The target was a 2'-5' RNA ligase family protein from Actinomycetota.

Target sequence: MSDERPLETFVTLVLEHSDAELAEAHRELYPERIAAHIPLSLTLLYPWLPAASVTESDLHTLRSFFAGRPALDFSLTRLSTFPGGVVYAVPEPDDELRATMRALWELYPECPPYGKPGNDPAPHATLGRLEGDYAITLEEAEKRVLGLLPVRCVIHEATLMEDYEVVDRCRVRATFPLGGAARAG

Starting minibinder: RSFGIEDRPYTRDELVDLTDAVLSEGGIREDRRRLFEHVDRLRQQPDDRDLTRAKRRLERALE

Nothing here rests on binding measurements; every structure and every effect was predicted.

We began with Arg12→Leu + Asp50→Ser + Arg53→Met + Arg56→Leu. In the binder's first helix, Arg12 lay near the target's like-charged Arg129. In its third, Asp50, Arg53 and Arg56 formed salt bridges with target Arg129, Asp168 and Glu8, respectively, and Arg53 also hydrogen-bonded to the target backbone from Tyr164 to Val166. Against the starting sequence, our working design, the predicted outcome was a large loss. No reliable pose emerged, perhaps because removing a repulsion could not pay for the missing salt bridges.

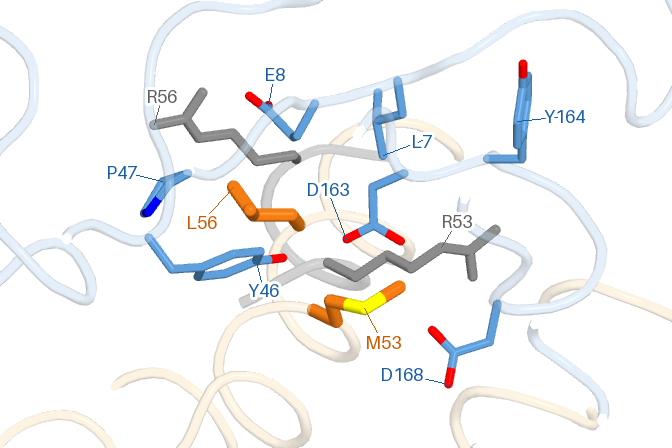
Arg53→Met and Arg56→Leu near target Glu8, Tyr164 and Asp168, with old side chains gray, new ones orange and target residues blue. Each close-up shows one of several predicted models, with close polar atoms joined by dashes; the description keeps to bonds found in a majority of the models.

Asp47→Leu + Arg53→Val + Arg56→Tyr changed the same two third-helix arginines, along with a loop aspartate that paired with target Arg33 and hydrogen-bonded to target Tyr114 and Thr126. With these edits in place, predicted binding was much weaker than for the working design. The binder could not be placed with confidence, and the loss of complementary charges was a plausible cause.

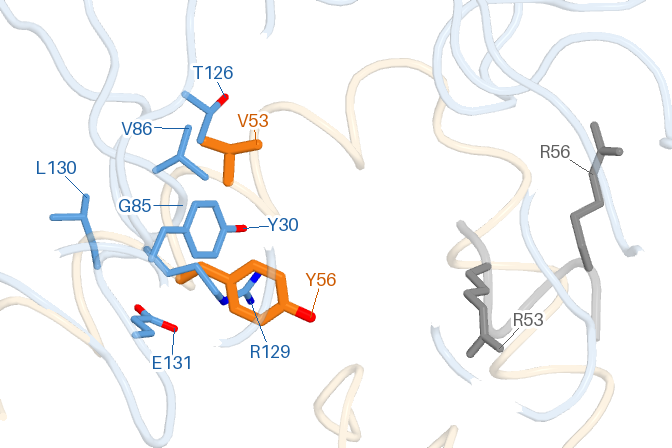
Arg53→Val and Arg56→Tyr, overlaid on the earlier pose, with target Tyr30, Val86 and Arg129.

Next came Asp13→Lys + Pro46→Lys + Asp48→Tyr + Arg53→Phe. Binder Asp13 grazed target Arg129, Glu131 and Gly132. In the loop, Pro46 rested against target Phe82 and Pro121, and Asp48 brushed target Tyr114, while Arg53 held the acidic patch. This variant was a far weaker predicted hit than the working design. Its pose was uncertain, but a phenylalanine ring could not have supplied arginine's hydrogen bonds.

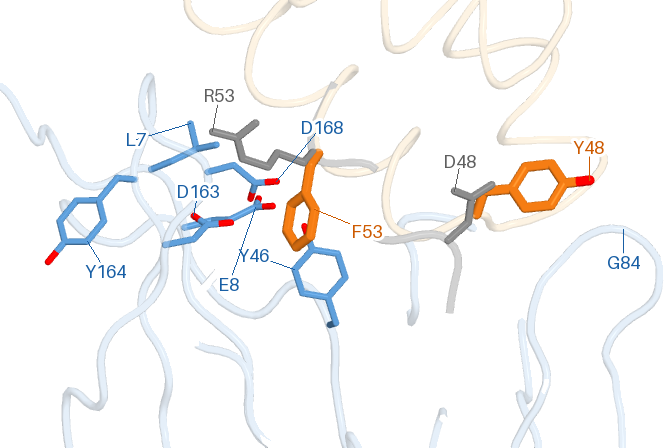
Arg53→Phe and Asp48→Tyr, overlaid on the earlier pose, with target Gly84, Tyr164 and Asp168.

In Asp13→Ser + Asp47→Asn + Arg49→Lys, the binder's peripheral Asp13 and its Arg33-pairing Asp47 changed together with Arg49. That third-helix residue lay against target Ile38 and Tyr46 and formed salt bridges with target Asp163 and Asp168. The edits weakened predicted affinity, and left no dependable pose. Asparagine keeps aspartate's shape without its charge, and lysine keeps arginine's charge without its flat, hydrogen-bonding tip; either difference might have mattered.

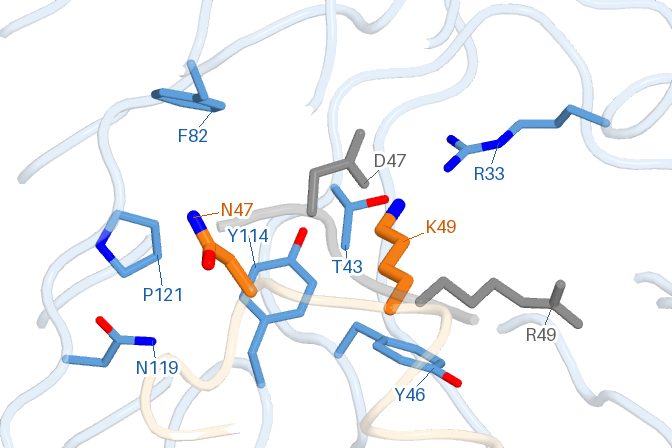
Arg49→Lys and Asp47→Asn, overlaid on the earlier pose, with target Arg33, Tyr46 and Tyr114.

Asp40→Ser + Asp47→Ala + Arg49→Tyr revisited those two salt-bridging binder residues and added a second-helix position with no steady target contact. It made predicted binding much weaker. There were no trustworthy new contacts to inspect, though alanine could have kept none of the aspartate's side-chain hydrogen bonds.

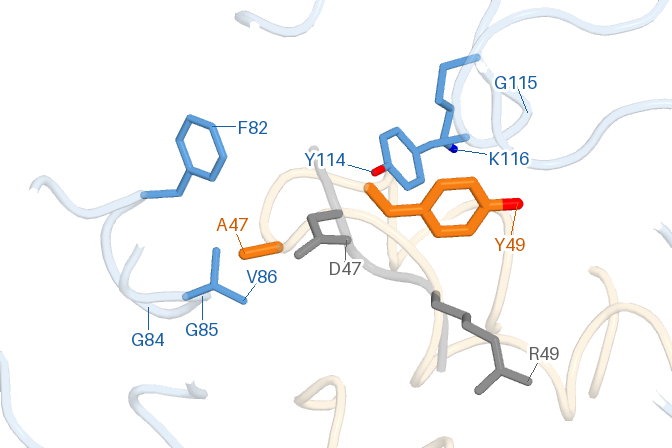
Arg49→Tyr and Asp47→Ala, overlaid on the earlier pose, with target Phe82, Tyr114 and Lys116.

Then came Gln45→Leu + Asp48→Ile + Arg53→His. Binder Gln45, in the second helix, hydrogen-bonded to the backbone of target Pro83; Asp48 made only glancing contact, and Arg53 reached target Asp168 and the nearby backbone. Relative to the working design, the computed result was a heavy loss, without a settled pose. Histidine, shorter and usually neutral, was probably a poor substitute for that arginine.

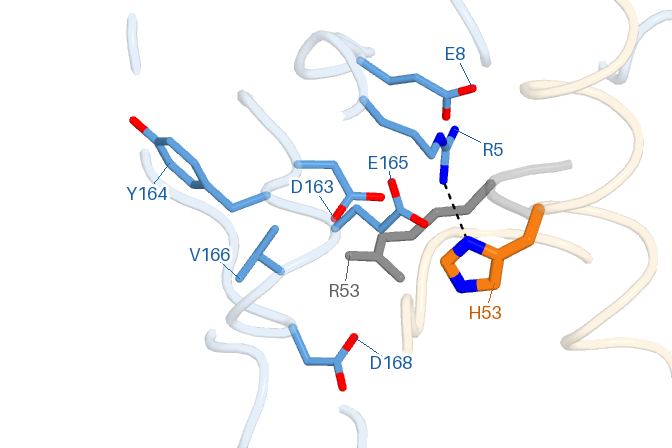
Arg53→His near target Asp163, Tyr164, Glu165 and Asp168.

In Asp13→Asn + Gln44→Asn + Pro46→Leu, binder Asp13 skimmed the target around Glu131, second-helix Gln44 just reached target Lys116, and Pro46 sat against target Phe82 and Pro121. With these edits, modelled binding was much stronger, and the variant became the working design.

Leu46 now nestled against target Pro83 and Gly84, both it and Asn44 hydrogen-bonded through their backbones to target Lys116, and Asn13 stayed peripheral. Binder Asp47 traded target Arg33 for Lys116. Replacing proline frees a backbone NH and loosens the chain, which may have let the loop settle better, although no edit was tested alone.

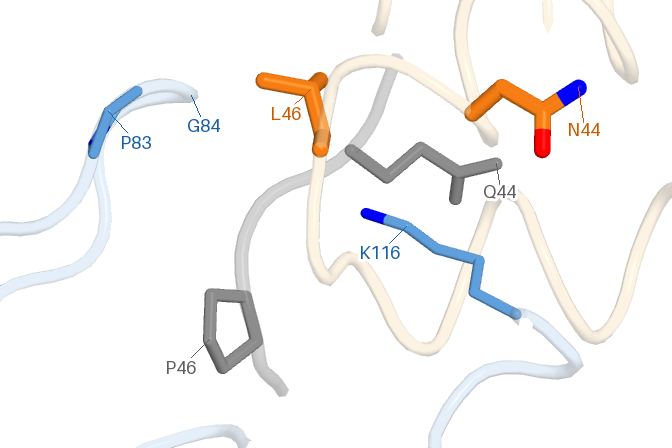
Pro46→Leu and Gln44→Asn with target Pro83, Gly84 and Lys116, the old binder overlaid on the new pose.

On that background we saw Arg12→Gly + Arg49→Phe + Arg53→Gln. Binder Arg12 now leaned on target Arg129. Arg49 touched target Tyr46 and paired with Asp163, close to the like-charged Arg33, while Arg53 bound that same aspartate and the backbone beyond it. The result was a far weaker predicted hit than the working design, with no convincing pose. Target Asp163 had lost both arginine partners at once, and glycine may have destabilized the first helix.

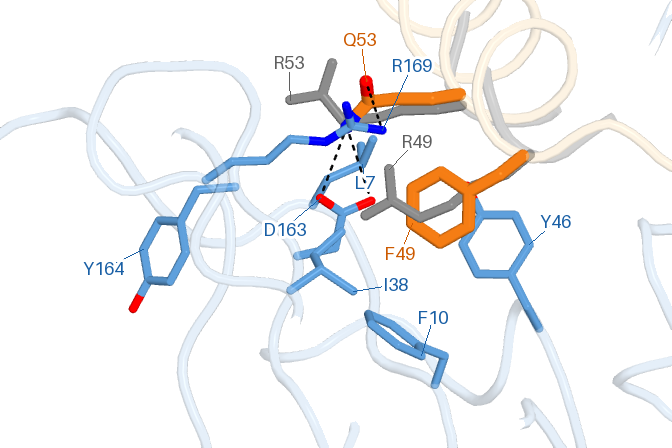
Arg49→Phe and Arg53→Gln near target Phe10, Ile38, Tyr46 and Asp163.

Arg56→Val + Arg57→Lys + Arg60→Val moved along the binder's third helix. Arg56 and Arg60 lay against target Leu7, Arg57 against target Glu165, and Arg60 also formed a salt bridge with that glutamate. These edits sharply reduced predicted affinity. The placement was unreliable, but short, branched valines would be expected to reach less far and to suit a helix less well.

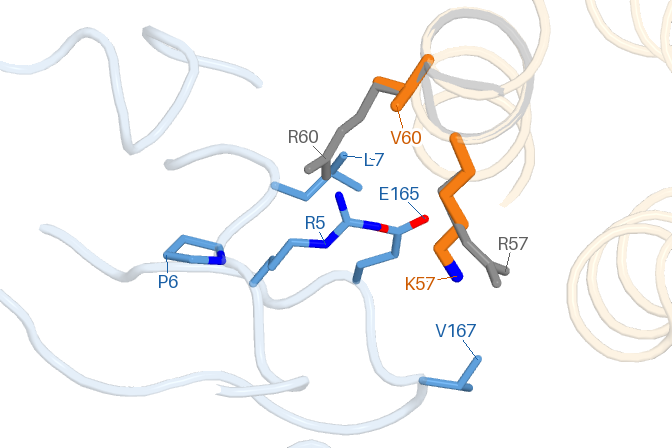
Arg60→Val and Arg57→Lys, overlaid on the earlier pose, with target Arg5, Leu7 and Glu165.

Leu46→Tyr + Arg56→Glu + Arg57→Gln altered the binder leucine beside target Pro83 and Gly84, and the arginines on target Leu7 and Glu165. It made computed binding far weaker, with no clear pose. Glutamate may have been repelled by this acidic stretch of the target, or the bulkier tyrosine may have crowded the loop.

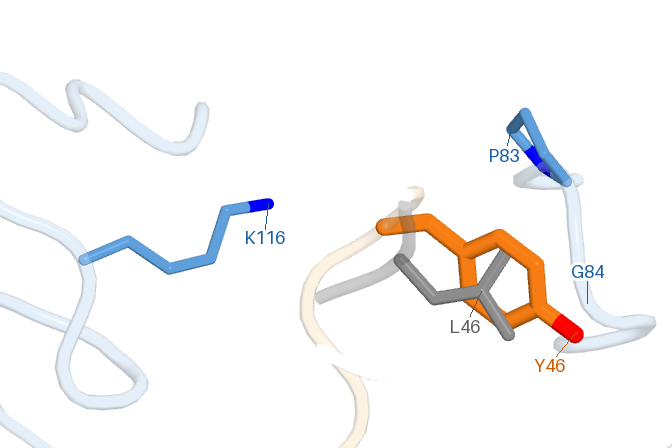
Leu46→Tyr, overlaid on the earlier pose, with target Pro83, Gly84 and Lys116.

Next was Arg12→Thr + Asp20→His + Asp48→Glu + Arg60→Tyr. Binder Arg12 touched target Arg129, with which Asp48 now formed a salt bridge. First-helix Asp20 had no steady partner, and Arg60 paired with target Glu165. Compared with the working design, the predicted outcome was a large loss. Without a credible pose the cause stayed open, though tyrosine could not have kept the salt bridge to Glu165.

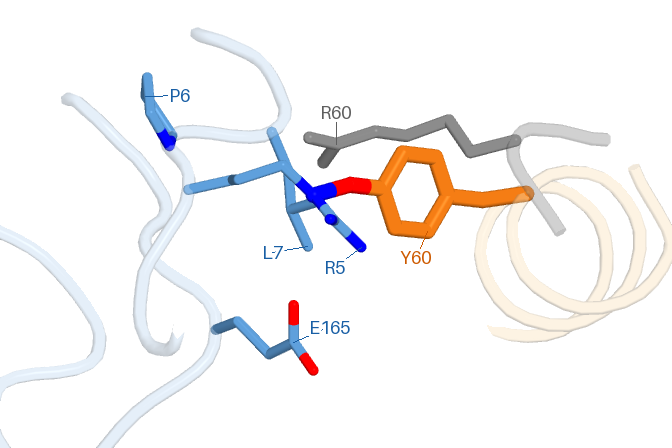
Arg60→Tyr near target Arg5, Pro6, Leu7 and Glu165.

Leu46→Gly + Arg53→Tyr + Arg56→Leu changed the binder side chains that met target Pro83, Asp163 and Leu7, respectively. With them replaced, expected binding was much weaker than for the working design, and the pose was doubtful. Glycine left no side chain to pack, and the polar contacts of Arg53 were presumably missed again.

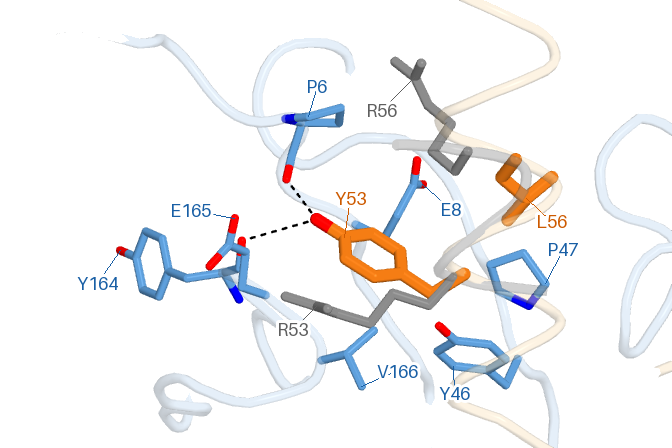
Arg53→Tyr and Arg56→Leu near target Glu8, Tyr164 and Glu165.

In Asp47→Leu + Arg57→His + Arg60→Lys, the binder's loop aspartate had been touching target Tyr114, pairing with Lys116 and hydrogen-bonding to Asn119, while both arginines contacted target Glu165. This variant came out as a much weaker predicted hit. It had no secure pose; leucine, though close to aspartate in shape, probably suited those polar partners badly.

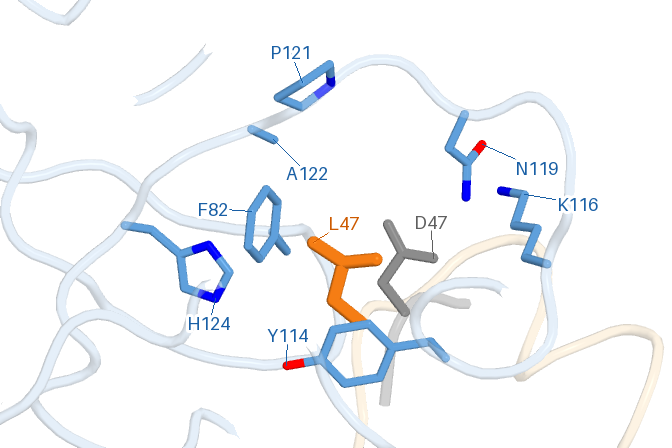
Asp47→Leu near target Tyr114, Lys116, Asn119 and Pro121.

Arg12→Trp + Arg53→Met + Arg57→Leu + Arg60→Ala replaced the binder arginine beside target Arg129 and those facing the target from Asp163 to Val166. The edits greatly weakened modelled affinity and gave no confident placement. Removing so much positive charge opposite an acidic surface was the likeliest explanation.

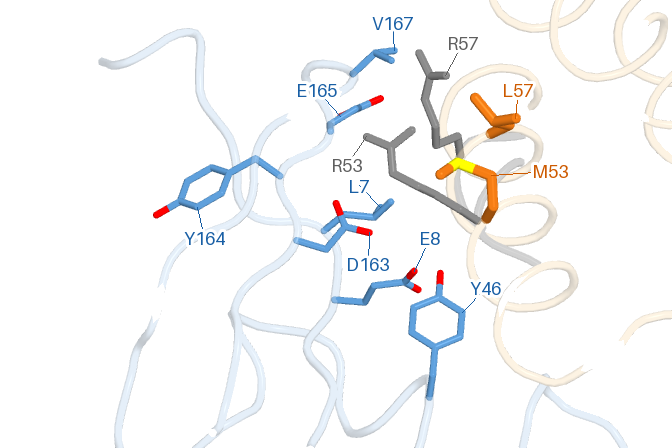
Arg53→Met and Arg57→Leu, overlaid on the earlier pose, with target Leu7, Asp163 and Glu165.

We then came to Ile28→Thr + Arg32→Leu + Phe36→Arg + Arg49→Phe. The first three binder positions, in a loop and the second helix, had no lasting target contact. Arg49 touched target Tyr46 and paired with Asp163, near Arg33. This set made predicted binding stronger and became the working design.

Phe49 packed against target Phe10, Ile38 and Tyr46, while the other new residues stayed off the interface. Binder Asn13 and Asp17 engaged target Arg129, and Asn44 lost its hydrogen bond. The ring plausibly suited the hydrophobic patch and removed a repulsion with target Arg33. The same edit had appeared in a much weaker predicted binder that also lacked Arg12 and Arg53, so any benefit seemed to depend on context, and the remote edits may have contributed.

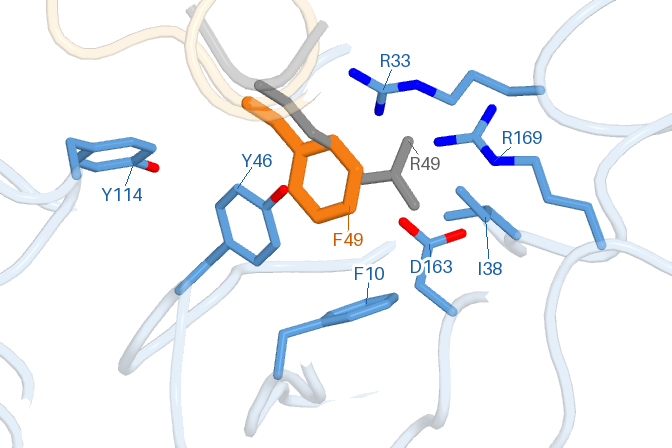
Arg49→Phe near target Phe10, Arg33, Ile38, Tyr46 and Asp163.

Arg43→Tyr + Asp48→Met + Arg57→Lys followed. Binder Arg43, in the second helix, hydrogen-bonded to target Tyr114 and Lys116. Asp48 now only brushed target Phe82 and Tyr114, and Arg57 lay on target Leu7 and paired with Glu165. Against the working design, the predicted outcome was a loss.

Tyr43 kept hydrogen bonds to both partners, and Met48 gained packing on target Gly85 and Val86. Lys57, however, scarcely reached target Glu165, and binder Asn13 lost contacts with target Arg129 and Leu130. The added packing apparently did not make up for these losses.

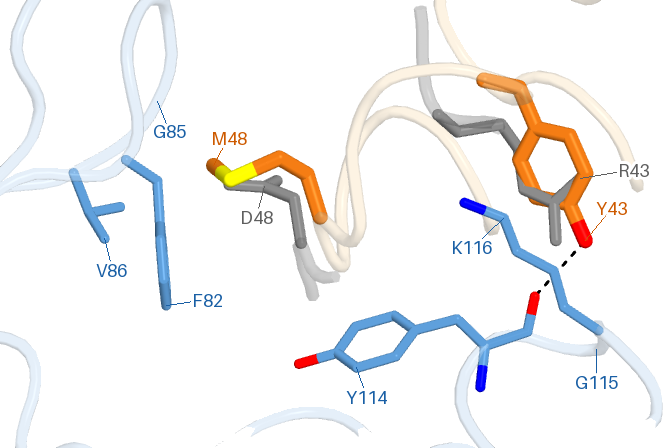
Arg43→Tyr and Asp48→Met near target Gly85, Val86, Tyr114 and Lys116.

The best design overall therefore carried Asp13→Asn + Gln44→Asn + Pro46→Leu, followed by Ile28→Thr + Arg32→Leu + Phe36→Arg + Arg49→Phe. It was predicted to bind far better than the start, with a confidently modelled interface.

Its sequence: RSFGIEDRPYTRNELVDLTDAVLSEGGTREDLRRLREHVDRLRNQLDDFDLTRAKRRLERALE

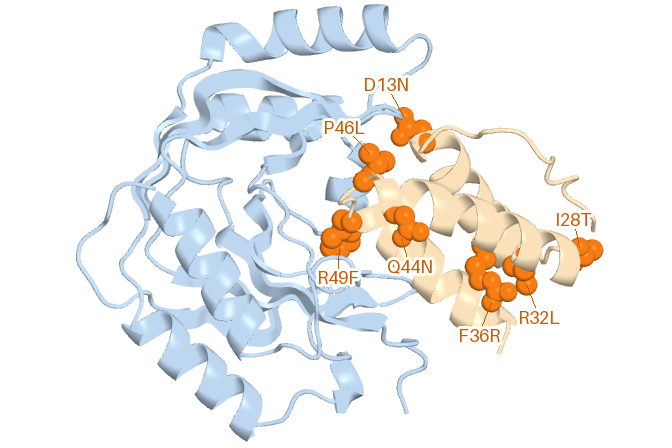
The final complex, with the target pale blue, the binder pale orange and side chains changed from the start as orange spheres.

So what did this target want? The predictions favored a row of arginines along the binder's third helix: Arg53 for target Asp163 and the Tyr164 backbone, Arg56 for target Glu8, and Arg57 and Arg60 for target Glu165. Beside them, they favored phenylalanine at binder position 49, against target Phe10, Ile38 and Tyr46, with Arg53 retained.

In the loop, they favored leucine at 46 near target Phe82 and an acidic side chain at 47 for target Lys116 and Asn119, supported by the hydrogen bonds of binder Arg43. The remaining contacts were largely polar: binder Asp50 met target Tyr30 and Arg33, Arg12 met target Tyr30, and Asn13 and Asp17 met target Arg129.

The changes to avoid were neutralizing binder Asp47 and replacing the arginines at 53, 56, 57 or 60, even with lysine at the latter two. Because edits always came in groups, these preferences were inferences, but the predictions consistently favored keeping those charged contacts and placing hydrophobic side chains where the target offered a nonpolar surface.